Antibody recognition of an XRE family transcriptional regulator

The target was an XRE family transcriptional regulator from Bacillaceae, possibly a single domain of it: MENTLDLKKDMHNIYIKAKKECNYNASRYLQMISTNESPVTIARKLTISNTPTEGFTKLWEMGRLDLTVEALIYENEEYHKFFTEEELYFIKNKLSKYSYL

The starting antibody Fv, numbered sequentially along each chain, was: VH: EVQLVESGGGLVQPGGSLRLSCAASGYTYSNYAINWVRQAPGKGLEWMGWIERWDGGPIYADSVKGRFTFSLDTSKSTAYLQMNSLRAEDTAVYYCARRERGYYFAYWGQGTLVTVSS VL: DIQMTQSPSSLSASVGDRVTITCKASQNIFFQLAWYQQKPGKAPKALIYSASSLASGVPYRFSGSGSGTDFTLTISSLQPEDFATYYCQQNAIKPITFGQGTKVEIK

A model of the two together, with the target as the first chain:
Amino acid sequence: MENTLDLKKDMHNIYIKAKKECNYNASRYLQMISTNESPVTIARKLTISNTPTEGFTKLWEMGRLDLTVEALIYENEEYHKFFTEEELYFIKNKLSKYSYL
Amino acid sequence: EVQLVESGGGLVQPGGSLRLSCAASGYTYSNYAINWVRQAPGKGLEWMGWIERWDGGPIYADSVKGRFTFSLDTSKSTAYLQMNSLRAEDTAVYYCARRERGYYFAYWGQGTLVTVSS
Amino acid sequence: DIQMTQSPSSLSASVGDRVTITCKASQNIFFQLAWYQQKPGKAPKALIYSASSLASGVPYRFSGSGSGTDFTLTISSLQPEDFATYYCQQNAIKPITFGQGTKVEIK
Repeated sequence: MENTLDLKKDMHNIYIKAKKECNYNASRYLQMISTNESPVTIARKLTISNTPTEGFTKLWEMGRLDLTVEALIYENEEYHKFFTEEELYFIKNKLSKYSYL
Repeated sequence: EVQLVESGGGLVQPGGSLRLSCAASGYTYSNYAINWVRQAPGKGLEWMGWIERWDGGPIYADSVKGRFTFSLDTSKSTAYLQMNSLRAEDTAVYYCARRERGYYFAYWGQGTLVTVSS
Repeated sequence: DIQMTQSPSSLSASVGDRVTITCKASQNIFFQLAWYQQKPGKAPKALIYSASSLASGVPYRFSGSGSGTDFTLTISSLQPEDFATYYCQQNAIKPITFGQGTKVEIK
């Protein structure tokens, strides 16, 4: 249970920053993170996908991939324990493909 | 506080080899992704590639691929740049650099000069 | 590869002048542009990221604008410590590429 509340808080904070700093209102993302579903489950759904989301692409254009869940997980080692090494490798490769890394 | 310190530069003859080090400290998040950037005297900045701790291996710019090798010793928080078959055009100040959140190079070492001359 | 072309290559200006440096990308990079300052014998220092956002600790006299292919760095009132070379850098597509630099000299 430790750090799952911190993850949920961080996921909400990147929504706030994307709206404030990029004028991008990720309303579907907000709906997803506002449920009772585990923040780890939501984060996995958002990051482990074959194609980038519309939100990911928009943030890439703005040069703000730091406001993605992928970057949140990558940059915060305390969250790595919730993911397999294969999942973390997938996230890293996505971030590298889009020049975050 | 994040610090990067390059070392290992010096004078070397054409065809020679040299190994540069980039010692990192002050990391709170164990991020070992290190970029190498060089600058020939009086010239601009050239990104050479990067290395990180995961299995994906290093990424090289075309200008250095095949002659230069990046490696990482995570136990020492040190990145290495092995340069082989050096040429006069490799004369430059070599920087290691790290991005802040992936969109600009916030942390740079002071650079180490490599001079390739007979 | 994305080519980054800066103008002018050098300029001379007086303390207090408004200085403008431009950077053109060979293809659309959206907002993925950073500006750096480099003083002789020193490593580059970031000024602007995401085309217009000020990096931490950078004075407000520095500003950036533009998107797509055309970008501008402005120093609203040049100070003696602003004598340096300025570089733009695109981050849209690897390899990461820099402009050739603009040297700002104080008259």

All structures and effects described here were computed by a predictive model, not measured, and real binding may differ.

As a result of heavy-chain Gly102Thr and light-chain Ser50Asn, much predicted affinity was lost. Ser50, in CDR-L2, had hydrogen-bonded to the backbone of target Met62 and Gly63, while Gly102, in CDR-H3, had grazed target Ser99 and Tyr100. Larger side chains may have crowded either site, but the variant could not be placed reliably. The starting design remained the incumbent.

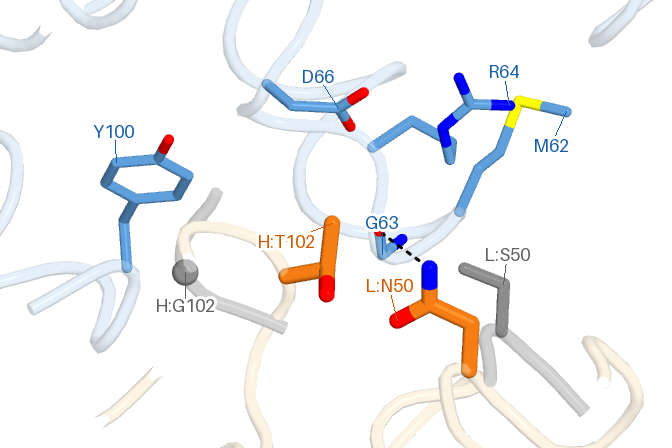
Light-chain Ser50Asn and heavy-chain Gly102Thr near target Met62, Gly63 and Tyr100, with old side chains gray, new ones orange and target residues blue. The close-ups each come from a single predicted structure, whose polar contacts are dashed; the text counts only contacts that most of the models share.

The light-chain Phe30Gly variant was predicted to bind far worse. This CDR-L1 ring had rested against Trp60 and Glu61 at the end of a target helix. Glycine offers no side chain to bury and loosens the backbone, which may explain why no dependable binding mode emerged.

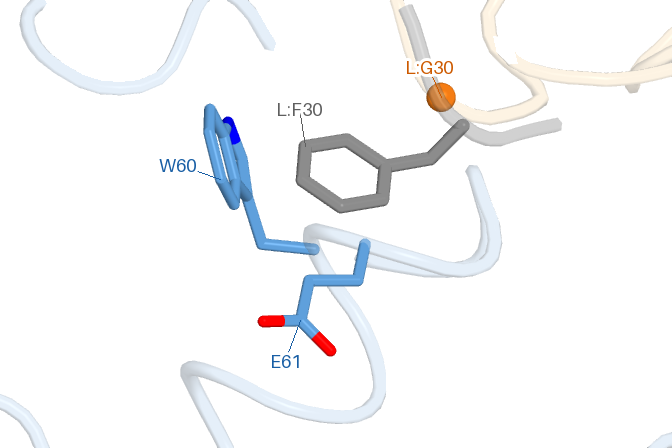
Light-chain Phe30Gly beside target Trp60 and Glu61.

Modelling heavy-chain Glu52Phe with light-chain Phe30Leu suggested much poorer binding. Glu52, in CDR-H2, had formed a salt bridge with target Lys92, which phenylalanine cannot do, and leucine removed the ring facing target Trp60. Either loss could have mattered, and the resulting complex was uncertain.

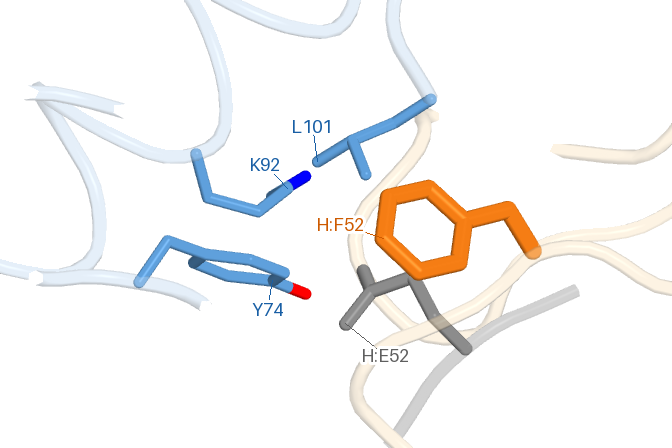
Heavy-chain Glu52Phe with target Tyr74, Lys92 and Leu101.

Predicted affinity following light-chain Phe30His, Ser50Asn and Ala92Thr turned out lower. Histidine offered a smaller, more polar ring to target Trp60 and Glu61, asparagine replaced a compact hydrogen-bonding group, and threonine added branching where Ala92 had brushed target Trp60 and Ser99. Without a trustworthy structure, their effects could not be separated.

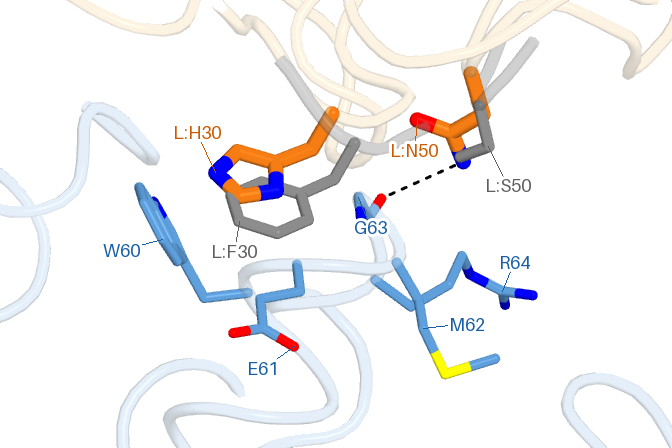
Light-chain Ser50Asn and Phe30His along target Trp60 to Arg64.

Heavy-chain Tyr29Val seemed, in the model, to diminish affinity. Tyr29, in CDR-H1, had only skimmed target Glu75 and Asn76, so its contacts hardly explained the decline or the uncertain placement of the variant. The ring may have supported its own loop.

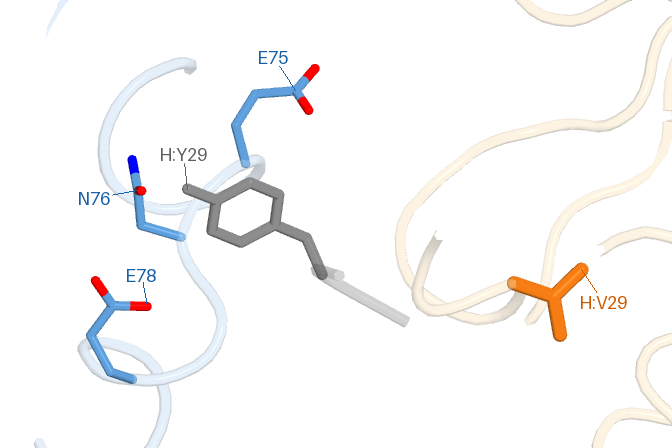
Heavy-chain Tyr29Val, laid onto the earlier design's pose, near target Glu75, Asn76 and Glu78.

Heavy-chain Tyr103Ile was examined next, and predicted binding was enhanced by it. Like tyrosine, isoleucine lay against Asp66 in a target loop. Light-chain Tyr49 now met target Arg64, and a hydrogen bond to target Ser99 passed from the backbone of light-chain Lys94 to that of Asn91. The smaller CDR-H3 side chain perhaps let the light chain settle more favorably. This variant became the incumbent.

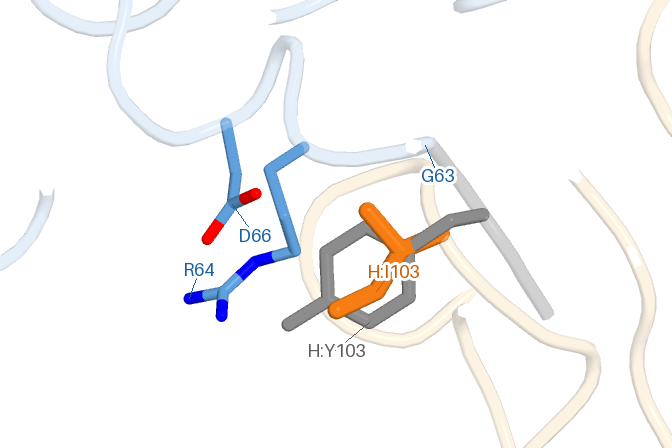
Heavy-chain Tyr103Ile with target Gly63, Arg64 and Asp66.

As a result of light-chain Tyr49Phe, predicted affinity was neither appreciably gained nor lost. Without its hydroxyl, this framework residue no longer held steadily against target Arg64, suggesting that the contact contributed little. Tyrosine was retained.

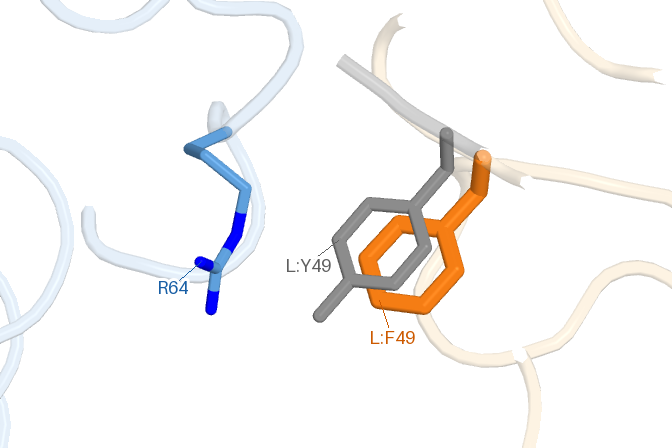
Light-chain Tyr49Phe beside target Arg64.

The light-chain Phe30Gln variant probably bound far worse, according to the model. Glutamine still lay against target Trp60 and Glu61, but a flexible amide is presumably a poor substitute for a flat, nonpolar ring. Elsewhere, heavy-chain Trp54 left target His80, and the light-chain Asn91 backbone lost its hydrogen bond to target Ser99.

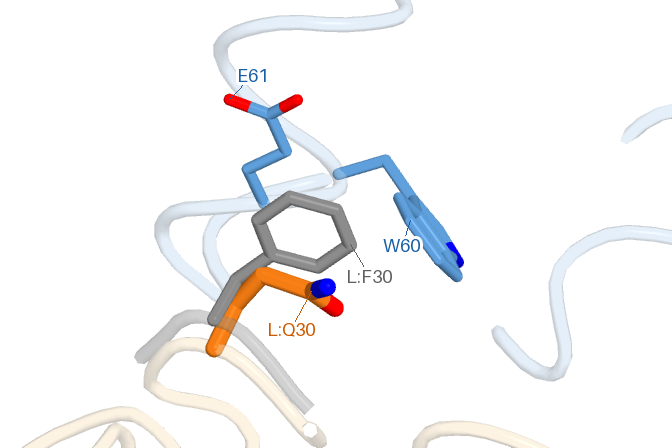
Light-chain Phe30Gln against target Trp60 and Glu61.

Modelling heavy-chain Gly102Thr with light-chain Ile29Trp suggested much poorer binding. The original residues had made only glancing contact, with target Tyr100 and Glu61 respectively. Added bulk may have distorted either loop, although no credible complex was obtained to show it.

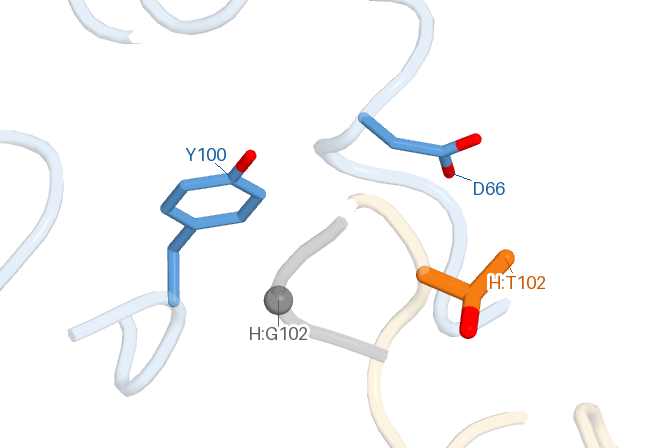
Heavy-chain Gly102Thr, laid onto the earlier design's pose, near target Asp66 and Tyr100.

Computed affinity following heavy-chain Gly102Ala and Ile103Val turned out lower. Alanine, like glycine, merely grazed target Tyr100. Valine, a carbon shorter than isoleucine, gave up the packing on target Asp66 and only brushed Ser99 and Tyr100. Light-chain Ser50 also lost its hydrogen bond to target Met62. Either shorter reach or a stiffer loop could have been responsible.

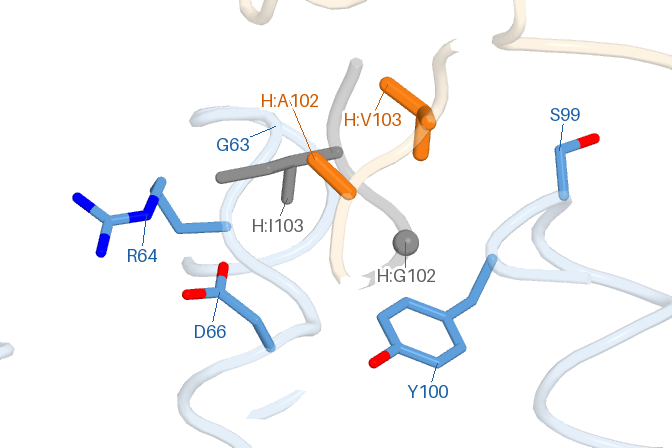
Heavy-chain Ile103Val and Gly102Ala with target Asp66, Ser99 and Tyr100.

Heavy-chain Asn31Thr with light-chain Ser53Phe and Asn91Tyr seemed to enhance predicted affinity. Thr31 preserved the contact with target Tyr74, and Phe53 reached target Glu21, where serine had made no lasting contact. Tyr91, in CDR-L3, kept its backbone hydrogen bond to target Ser99. Its side chain gave up asparagine's bond to that residue, instead covering target Gly63 and hydrogen-bonding to its backbone, which glycine leaves accessible to a ring. The substitutions entered the incumbent together, with their individual shares unknown.

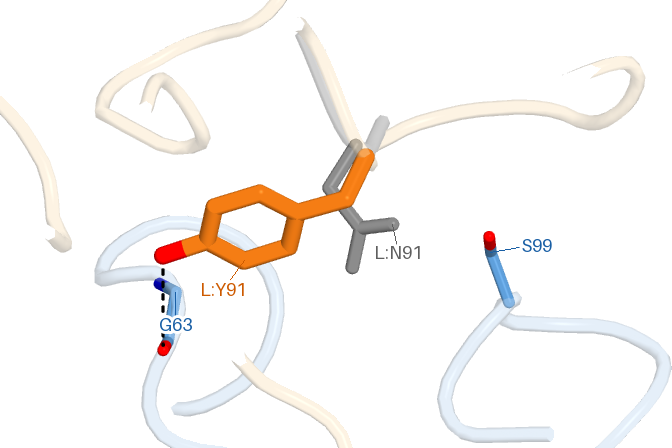
Light-chain Asn91Tyr with target Gly63 and Ser99.

Heavy-chain Arg101Gly and light-chain Gln32Asn were then examined, and predicted binding was enhanced by the pair. Glycine surrendered arginine's packing on target Glu75 and a backbone hydrogen bond to Tyr100. The shorter Asn32 still bonded to the target Trp60 backbone but no longer packed on Trp60 or Gly63. The light-chain Ala92 backbone gained a bond to target Trp60, while heavy-chain Ile103 left target Asp66 and light-chain Ser50 released Gly63. So much lost contact left the gain poorly explained, but both substitutions were carried forward.

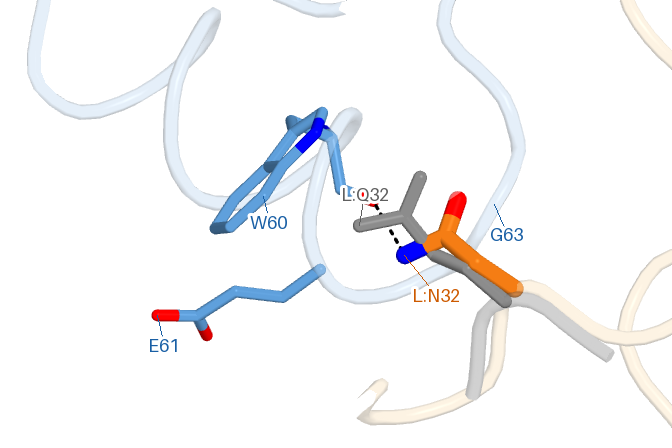
Light-chain Gln32Asn with target Trp60, Glu61 and Gly63.

As a result of light-chain Ile93Glu, predicted affinity was essentially unaltered. Both side chains only skimmed target Ser99, consistent with a position tolerant of charge. Heavy-chain Tyr29 and Ser30 gained contact with target Glu77 and Glu75 respectively, while light-chain Tyr91 and Lys94 loosened their hold on target Ser99. The incumbent stood.

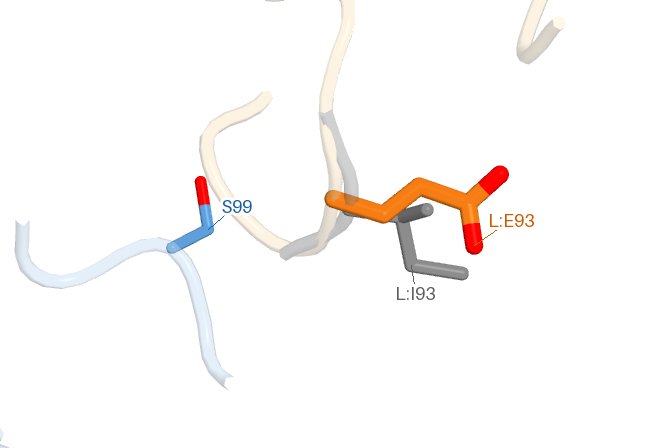
Light-chain Ile93Glu beside target Ser99.

The variant with heavy-chain Trp54Phe and light-chain Lys94Gln was expected to bind about equally. The smaller ring kept target His80 and Lys92, adding a backbone hydrogen bond to the latter, but lost Tyr74 and Leu88. Gln94 still bonded to the target Leu101 backbone but not to Ser96, which heavy-chain Trp50 now contacted. Gains and losses may have cancelled, and neither substitution was kept.

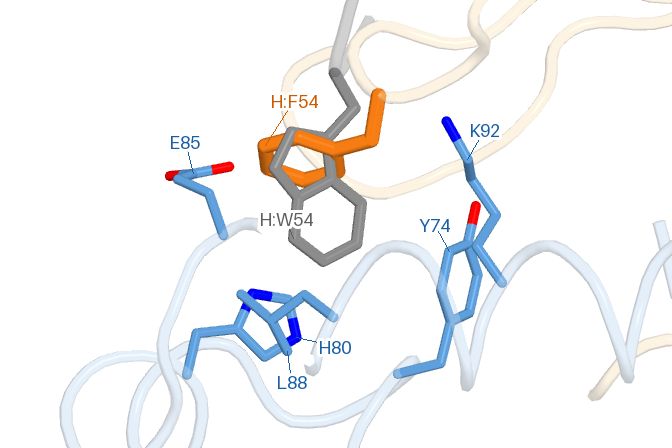
Heavy-chain Trp54Phe among target Tyr74, His80, Leu88 and Lys92.

Modelling heavy-chain Pro58Thr with light-chain Ala92Phe suggested better binding. Neither residue at heavy-chain position 58 engaged the target steadily. Phe92 kept the backbone hydrogen bond to target Trp60 and added aromatic packing against it, as light-chain Phe30 withdrew from that residue. Heavy-chain Asp55 met target Tyr89, Ile103 regained target Asp66, and light-chain Asn32 bonded to the target Glu61 backbone. Heavy-chain Arg53 lost a salt bridge to target Glu77, and light-chain Phe31 its packing on Glu61. The new ring was a plausible, though not isolated, cause of the gain, and both substitutions joined the incumbent.

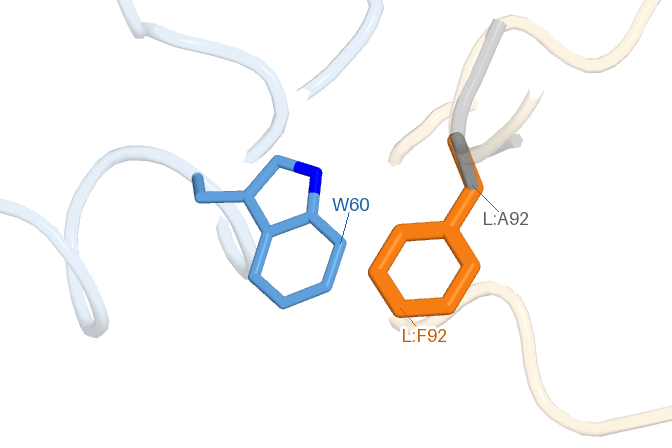
Light-chain Ala92Phe against target Trp60.

Predicted affinity following heavy-chain Gly101Asn and Gly102Pro turned out lower. Asn101 gained a hydrogen bond to target Tyr100, on which heavy-chain Ile103 now packed. However, Pro102 grazed target Arg64 and Asp66 instead of Ser99 and Tyr100, and light-chain Tyr91 lost its backbone bond to target Ser99. Replacing both glycines may have denied CDR-H3 its preferred shape, and the incumbent was retained.

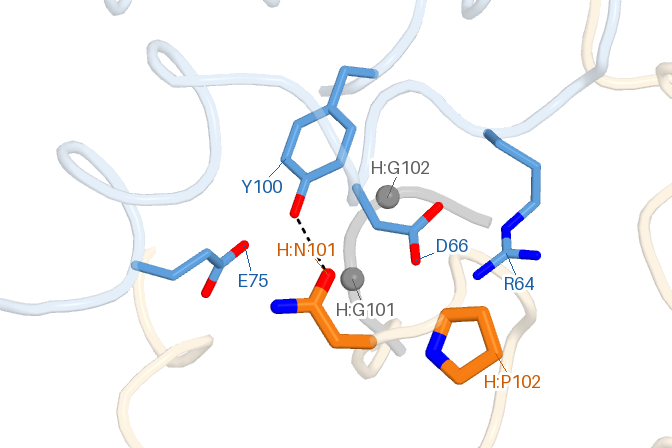
Heavy-chain Gly101Asn and Gly102Pro with target Arg64, Asp66, Glu75 and Tyr100.

The best design carried heavy-chain Asn31Thr, Pro58Thr, Arg101Gly and Tyr103Ile with light-chain Gln32Asn, Ser53Phe, Asn91Tyr and Ala92Phe. It had a confidently modelled interface and was predicted to bind far better than the starting design.

Its sequence was: VH: EVQLVESGGGLVQPGGSLRLSCAASGYTYSTYAINWVRQAPGKGLEWMGWIERWDGGTIYADSVKGRFTFSLDTSKSTAYLQMNSLRAEDTAVYYCARREGGIYFAYWGQGTLVTVSS VL: DIQMTQSPSSLSASVGDRVTITCKASQNIFFNLAWYQQKPGKAPKALIYSASFLASGVPYRFSGSGSGTDFTLTISSLQPEDFATYYCQQYFIKPITFGQGTKVEIK

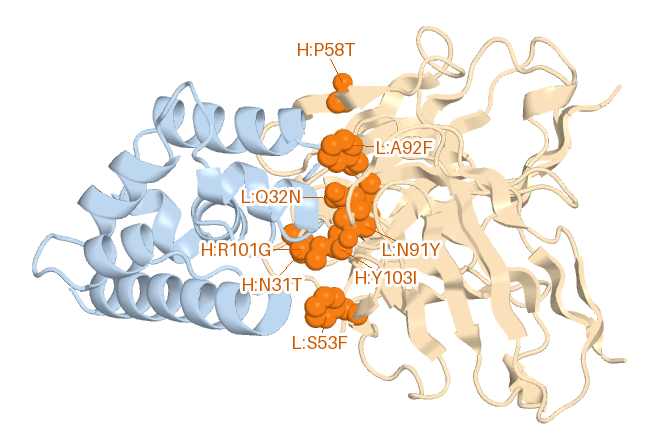
The final complex, with the target pale blue, the binder pale orange and side chains that differ from the start as orange spheres.

The predictions favored light-chain aromatic rings around target Trp60 to Gly63: Phe30 on Glu61, Phe31 on Met62, Tyr91 on Gly63 and Phe92 on Trp60, with Phe53 reaching Glu21. Small polar side chains, light-chain Asn32 and Ser50, bonded to the backbone of that stretch, and the aliphatic heavy-chain Ile103 suited target Asp66. The target's C-terminal backbone was held by hydrogen-bond donors at heavy-chain Trp50 and Arg99 and light-chain Lys94. Target Lys92 was met by the acidic heavy-chain Glu52 and Asp55, beside an aromatic ring at position 54.

The predictions disfavored replacing light-chain Phe30 with glycine or glutamine and shrinking heavy-chain Tyr29 to valine. Every variant that altered heavy-chain Gly102 or Glu52, or light-chain Ser50, also fared worse, so these residues appeared safest left alone, although none was ever changed on its own.